# Substitutions in a minibinder against a Micrococcales metallopeptidase family protein

The target was a metallopeptidase family protein from Micrococcales.

Target sequence: MRSRSAAFDDAVLRAVEVCESRWSVSVADIEIGVEEVPPSDPSSWEDSVPLGRAFPADGRHRARMVLYRLPIQTRAHDRVEREALIEHVVRTQLAGLLGRPLDDEDDL

Starting binder sequence: QLPPHSPETLRILMRYLRRLYEAMLREFEDIEKRGDLSEEEKEEEKEHIFEAFLDLAEEAIEYYKNGEFNAEIYLNGRRRPIGRARGEAEQ

In silico complex, binder last:
């Protein structure tokens, strides 16, 4: 399993594990997904292209988060930046879903 | 999962490439609207956006040519779940 899409997915999962370790929580009940192209909704795009979205749990669905591969790759200029950006997006979305304050880039 | 090189698989590839292209053009439009960027900076960002588009397009085309194209990854609007203990709960 060495495709470029699988490598992207692995980076997302590593970022999730980092958050679980850093916050001492489990997010196994949150669905994690990747889409290649972001949605075409114009209102979402007028300020900036979305890198991901989070969907809180409701009475019928578990919480979910989705990352959008194309805009992450257009914003990151190399693999190191891409992995850092993925970690930032994952952390931001999980913090929102868990109701945590973002670490304020705590120093990051 | 569809057979590689079927007409249906080719159609999905072509639709994906069209969606990539349309997304790139939208990002170009967004860059042109940036009042905080010089003309040189706008050109540099559009070049980077174009290269990212090419990387993804070439990836999909290579998979198709090699018989490795997974059409379900490239279906419009299809979120792929990624593997965790509960990564298949979406089913």
């Amino acid at each position: 399993m060495r495709s470029r899409s699988a490598a992207f997915d692995d980076a997302v999962l590593r970022a999730v594990e980092v958050c679980e370790s850093r916050w001492s929580v489990s997010v196994a009940d949150i669905e994690i997904g990747v889409e290649e192209v972001p949605p075409s909704d114009p209102s979402s795009w007028e300020d900036s292209v979305p890198l991901g979205r989070a969907f809180p749990a409701d009475g019928r669905h578990r919480a979910r988060m989705v990352l959008y591969r194309l805009p992450i790759q257009t914003r990151a200029h190399d693999r190191v930046e891409r992995e850092a950006l993925i970690e930032h997006v994952v952390r931001t979305q999980l913090a929102g879903l868990l109701g945590r304050p973002l670490d304020d880039e705590d120093d990051l | 999962q569809l057979p590689p090189h079927s007409p249906e698989t080719l159609r999905i590839l072509m639709r994906y490439l069209r969606r990539l292209y349309e997304a790139m053009l939208r990002e170009f439009e967004d860059i042109e609207k940036r009042g905080d960027l010089s003309e040189e900076e706008k050109e540099e960002e559009k070049e980077h956006i174009f290269e990212a588009f090419l990387d993804l397009a070439e990836e999909a085309i290579e998979y198709y040519k090699n018989g490795e194209f997974n059409a379900e990854i490239y279906l419009n609007g299809r979120r792929r779940p990624i593997g965790r203990a509960r990564g298949e709960a979406e089913q």

All structures and changes in binding described here were predicted, not measured.

## Trial 1: R19M

With R19M, the binder was predicted to bind much like its parent, the starting design. Arg19, in binder helix 1, had rested against target Val37, which methionine only grazed. That packing apparently mattered little, and arginine stayed.

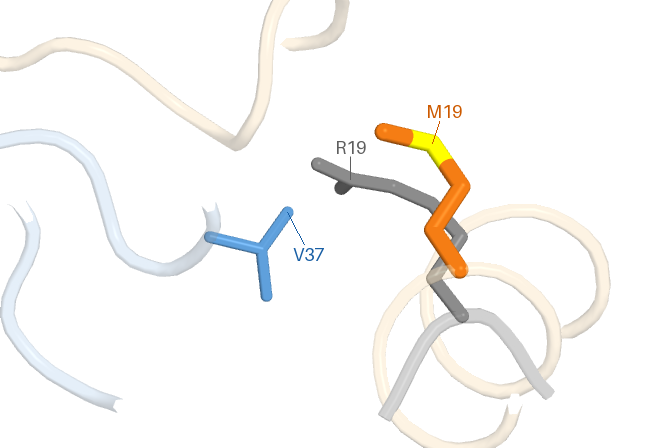
R19M beside target Val37, with the old side chain gray, the new one orange and the target residue blue. Only one of the repeated predictions is pictured each time, with dashes for its possible hydrogen bonds; the description keeps to bonds found in a majority of the models.

## Trial 2: I49N

Where I49N was made, computed affinity was essentially preserved. Asparagine in helix 2 sat more snugly against target Thr74 than isoleucine had, and binder Asp30 reached target Ser48 and Val49. However, binder Glu27 lost its hydrogen bond to Thr74, perhaps offsetting these gains. The parent was retained.

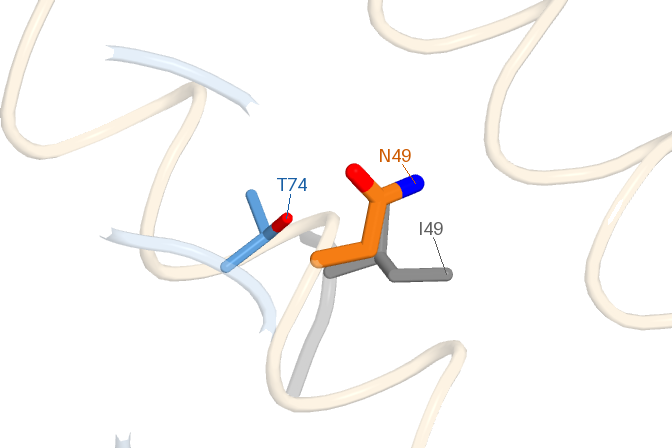
I49N beside target Thr74.

## Trial 3: R80E

For R80E, modelled binding persisted about unchanged. Binder loop residue Arg80 had formed salt bridges with target Asp9 and Glu36 and a backbone hydrogen bond with Val34; glutamate found no lasting partner. New contacts between binder helix 1 and target Val37 and Val49 may have compensated. The substitution was not kept.

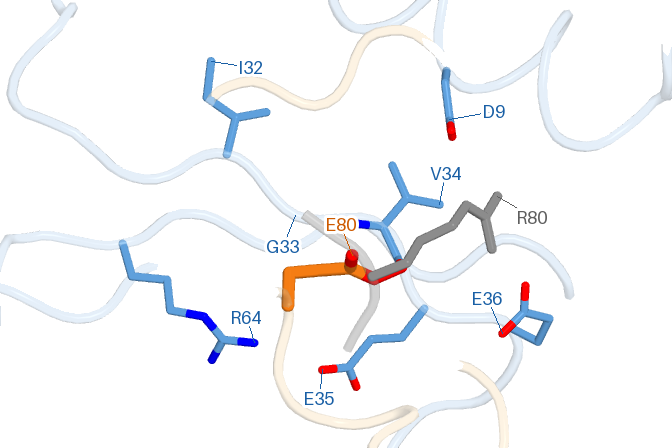
R80E with target Asp9, Val34, Glu36 and neighbours.

## Trial 4: H48E

The H48E variant was expected to bind less strongly and was dropped. His48, in binder helix 2, had nestled against target Thr74 and His77 and hydrogen-bonded to the backbone of Thr74 and Ala76. Glutamate lacks histidine's ring and hydrogen-bond donor, a plausible cause, although the variant could not be placed reliably.

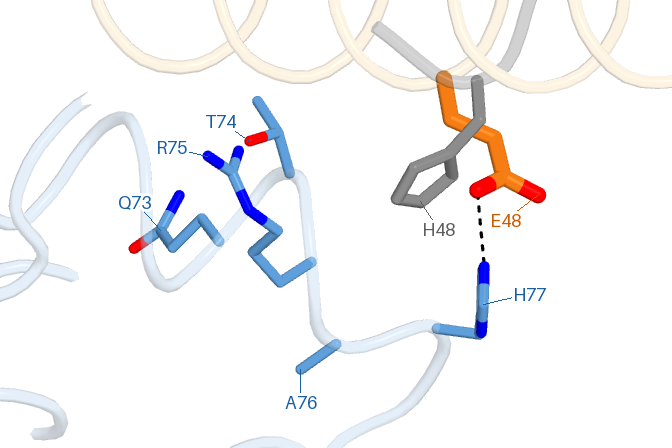
H48E with target residues Gln73 through His77.

## Trial 5: E59T

Judged against the parent, E59T diminished predicted binding and was discarded. Binder Glu59, in helix 2, had formed salt bridges with target Arg4 and Arg69. Short, neutral threonine presumably could not replace them, though its own contacts were uncertain.

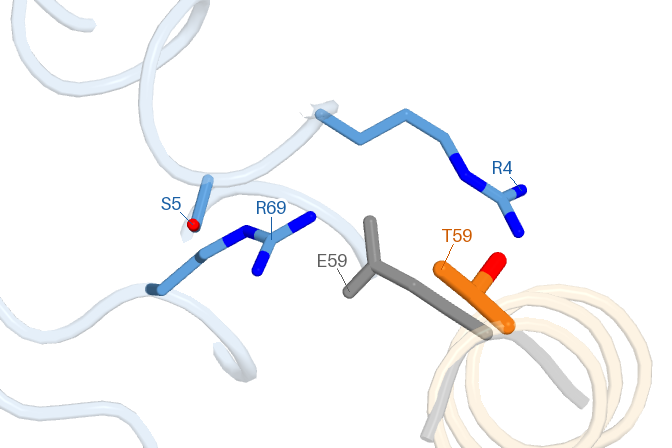
E59T, laid onto the parent's pose, with target Arg4, Ser5 and Arg69.

## Trial 6: A23F

With A23F, the binder was predicted to bind far more avidly. Ala23, in binder helix 1, had scarcely reached target Val37 and Leu70. Phenylalanine lay against both, and against target Pro38, Trp45, Val49 and Pro71, suggesting that its ring filled a hydrophobic pocket that a methyl group left mostly empty.

The binder also shifted: its Arg19 hydrogen-bonded to the backbone of target Val37, and its Arg78 replaced Arg80 as the backbone partner of target Val34. This variant became the parent.

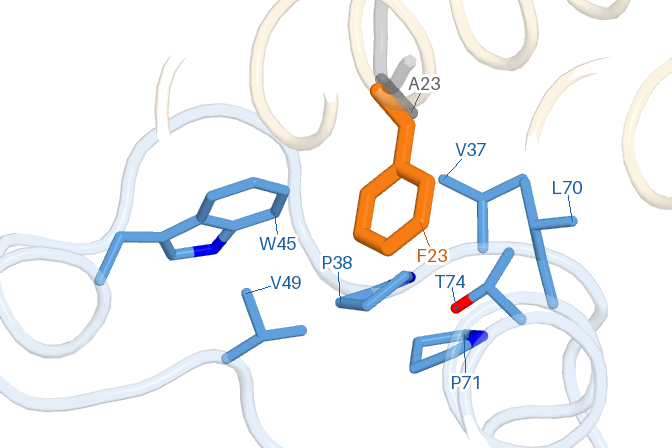
A23F among target Val37, Pro38, Trp45, Val49, Leu70 and Pro71.

## Trial 7: R80K

Where R80K was made, modelled affinity held about level. Lysine kept the binder loop's salt bridge to target Asp9 and backbone hydrogen bond to Ile32, and additionally touched Leu13. It seemed an equivalent positive side chain, and the parent stayed.

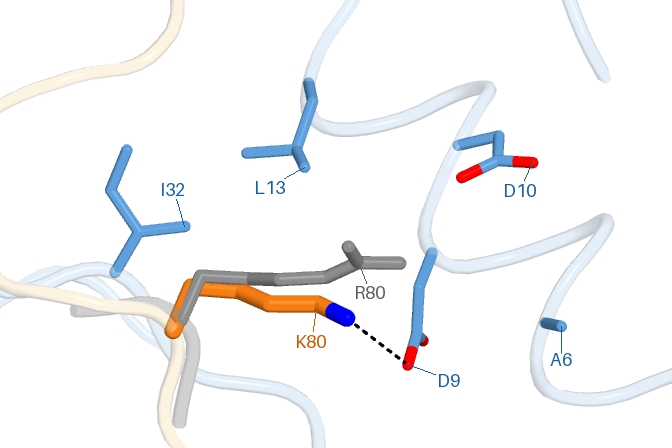
R80K near target Asp9, Leu13 and Ile32.

## Trial 8: R79K

For R79K, computed binding remained near the parent's. This loop position traded a salt bridge with target Glu31 for packing against Glu35, while staying near the like-charged target Arg64. Backbone pairing with target Val34 passed from binder Arg78 to Arg80, suggesting an adaptable loop. Arg79 was retained.

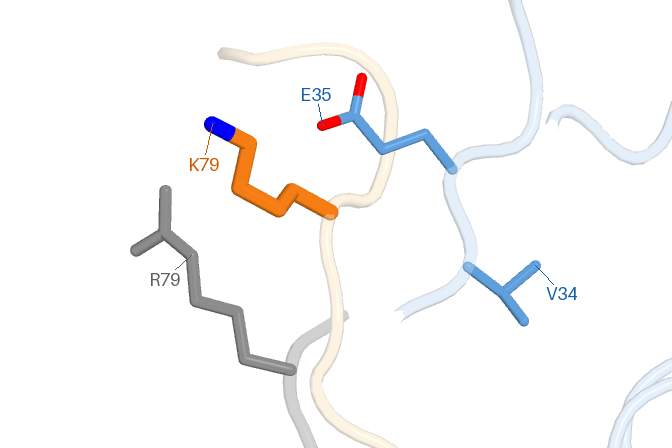
R79K with target Val34 and Glu35, the parent laid onto the new pose.

## Trial 9: R84P

The R84P variant was expected to bind about as strongly as the parent. Neither residue at this loop position engaged the target consistently, and a new hydrogen bond from binder Glu59 to target Ser5 brought no evident benefit. Proline was not adopted.

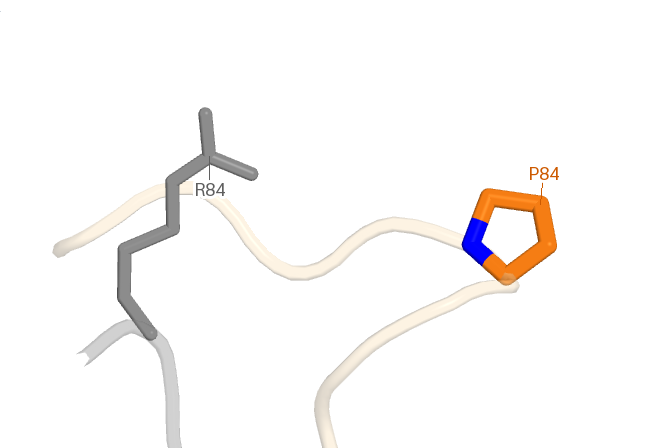
R84P, the parent laid onto the new pose, with no target residue near enough to draw.

## Trial 10: Y63E and R78G

Judged against the parent, Y63E and R78G together improved predicted binding, and both were carried forward. Binder Tyr63, in helix 2, had brushed target Ser3 and Ser5; glutamate made no persistent contact. In the loop, glycine gave up Arg78's salt bridges to target Asp9 and Glu36 but removed a positive charge near target Arg69.

Neighbouring binder Gly77 gained a backbone hydrogen bond with target Glu36. Added flexibility or reduced repulsion may have helped, but this trial alone could not separate the substitutions.

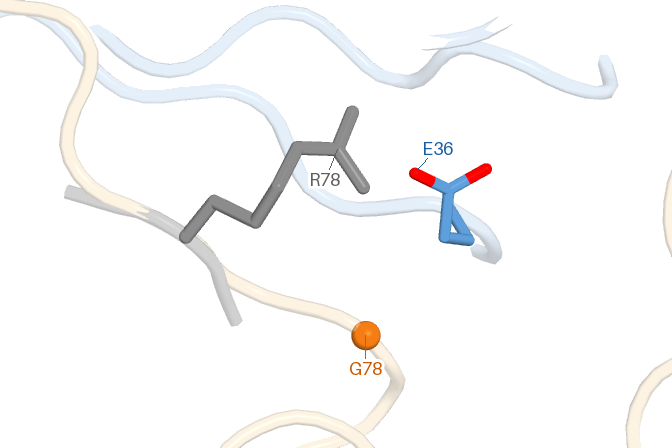
R78G near target Glu36, the parent laid onto the new pose.

## Trial 11: E27H and E59Y

With E27H and E59Y, the binder was predicted to bind far less avidly, and both were dropped. Binder Glu27, in helix 1, had hydrogen-bonded to target Thr74 and paired with Arg75, while binder Glu59 engaged target Ser5 and Arg69. Losing acids opposite these arginines probably hurt, but the variant's placement was unresolved, and neither substitution could be blamed alone.

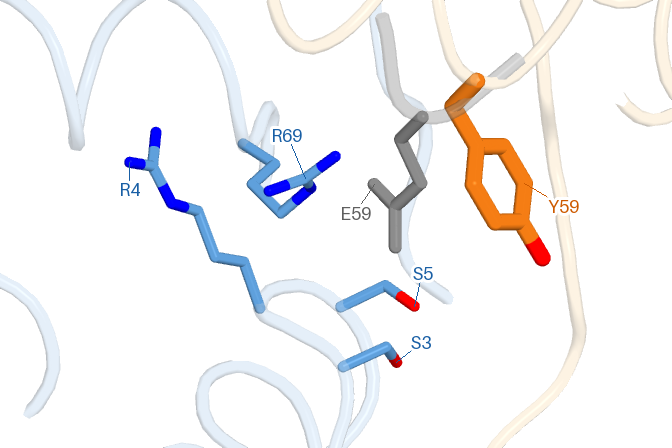
E59Y with target Ser3, Arg4, Ser5 and Arg69.

## Trial 12: P81L and I82M

Where P81L and I82M were made, computed affinity was roughly maintained. Binder loop residue Ile82 had covered target Asp9, Val12, Leu13, Ile32 and Val34. Methionine largely withdrew, while leucine, replacing the marginally involved Pro81, took over that patch. One aliphatic side chain apparently stood in for another, and the parent remained.

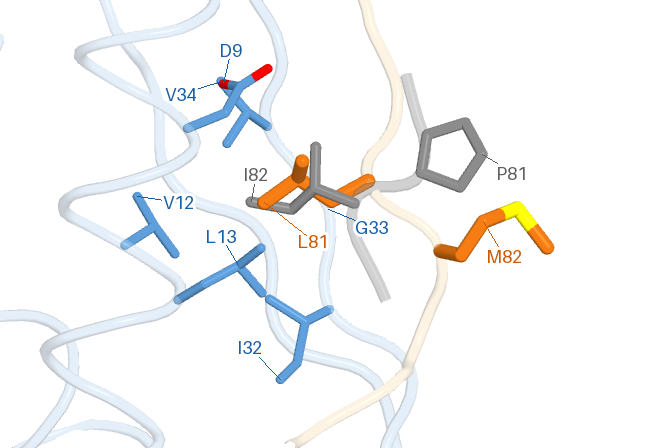
P81L and I82M with target Asp9, Val12, Leu13, Ile32 and Val34.

## Trial 13: Y16L

For Y16L, modelled binding improved, making this variant the parent. Tyr16, in binder helix 1, had pressed against target Glu36, which leucine only skimmed. Binder Arg79 gained packing against target Gly33 and Val66, while binder Gly77 lost its backbone bonds to the target. The smaller side chain may have eased crowding, but the contacts gave no clear explanation.

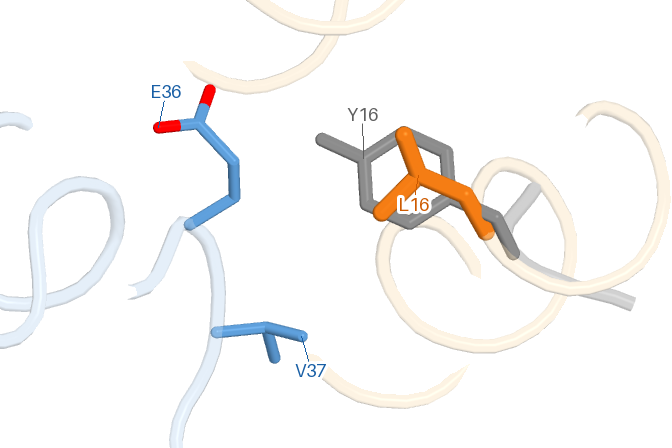
Y16L beside target Glu36 and Val37.

## Trial 14: G78R

The G78R variant was expected to bind less strongly, so glycine stayed. Where glycine had made only light contact, the restored loop arginine lay against target Glu35 and near target Arg64, which may have repelled it. This reversal suggested that R78G had contributed in trial 10.

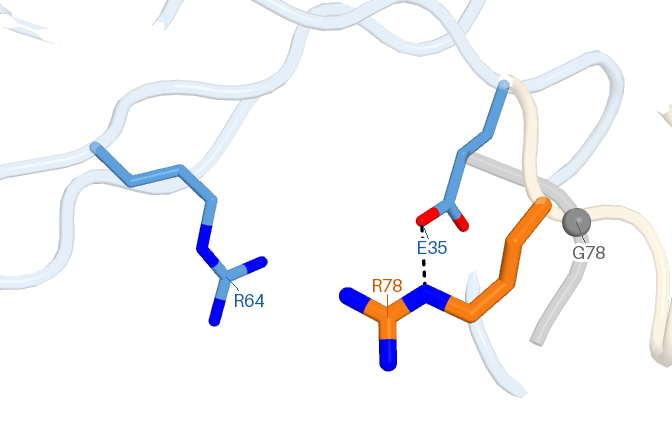
G78R with target Glu35 and Arg64.

## Trial 15: R84W

Judged against the parent, R84W conferred no appreciable change in predicted binding. Unlike the disengaged loop arginine, tryptophan leaned on target Glu31, and binder Gly83 gained a backbone hydrogen bond with target Ile32. These extra contacts seemed to add little, and the substitution was set aside.

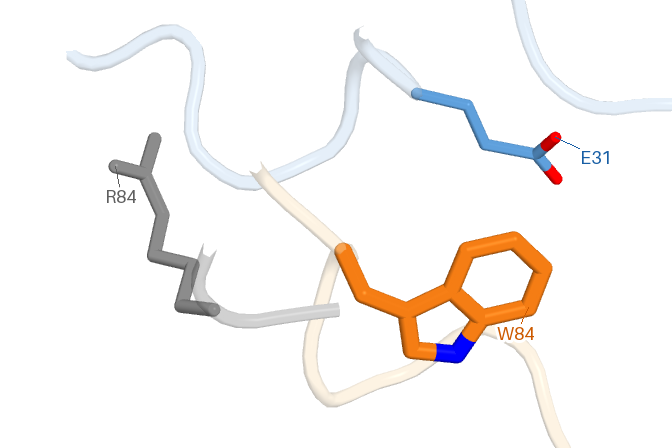
R84W beside target Glu31, the parent laid onto the new pose.

## Trial 16: Y74F

With Y74F, the binder was expected to bind much as before. Tyr74, in binder helix 3, had only glanced off target Glu36, and phenylalanine made no stable contact. The hydroxyl appeared dispensable, and the parent was kept.

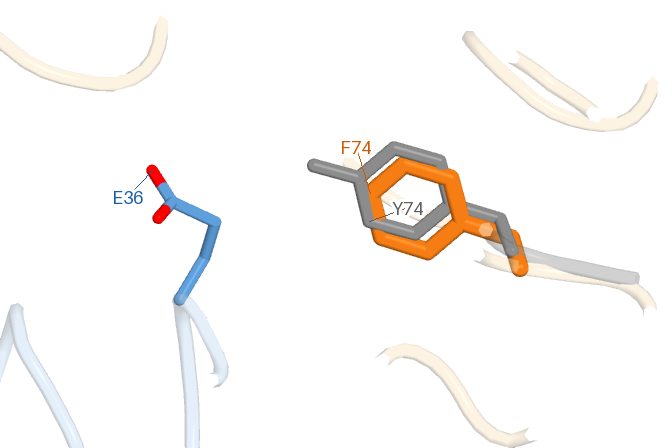
Y74F near target Glu36.

## Trial 17: L20R

Where L20R was made, computed affinity fell sharply, and leucine was retained. Leu20, in binder helix 1, had lightly touched target Glu36, Val37 and Leu70. Arginine settled against Glu36 without a salt bridge, and binder Arg19 lost its hydrogen bond to the backbone of target Pro38. A long, charged side chain probably suited this partly hydrophobic spot poorly.

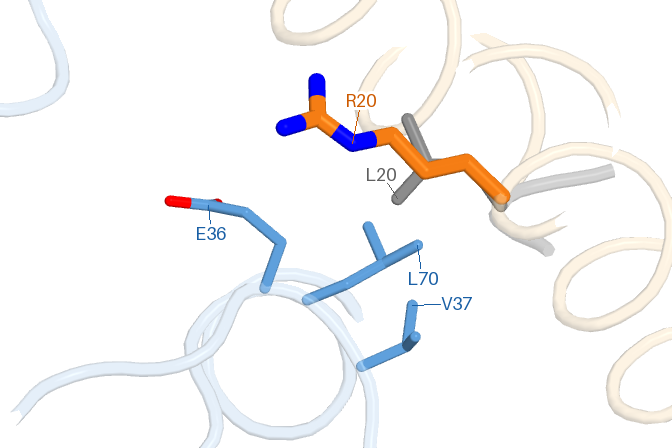
L20R with target Glu36, Val37 and Leu70.

## The final design and what the target wanted

The best design, from trial 13, carried Y16L, A23F, Y63E and R78G. It was predicted to bind far better than the start, with a confidently modelled interface.

Final sequence: QLPPHSPETLRILMRLLRRLYEFMLREFEDIEKRGDLSEEEKEEEKEHIFEAFLDLAEEAIEEYKNGEFNAEIYLNGGRRPIGRARGEAEQ

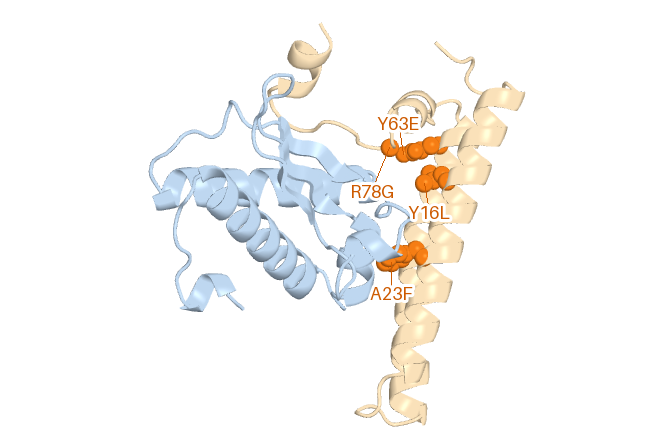
The final complex, with the target pale blue, the binder pale orange and side chains differing from the start as orange spheres.

Above all, the predictions favored a large aromatic side chain at binder position 23, facing the hydrophobic patch around target Trp45 and Leu70. They also favored histidine at 48 against the target backbone near Thr74, and glutamate at 59 beside target Arg4, Ser5 and Arg69. Binder Glu27 complemented target Arg75, though it was never tested alone. Leucine was preferred to tyrosine at binder position 16, and glycine to arginine at 78, while an aliphatic residue at 81 or 82 covered the patch around target Val12 and Ile32.

The predictions argued against arginine at binder positions 20 and 78, an acid at 48, and losing the acid at 59. The substitutions tried at 19, 49, 74, 79, 80 and 84 made little computed difference, even when they added contacts.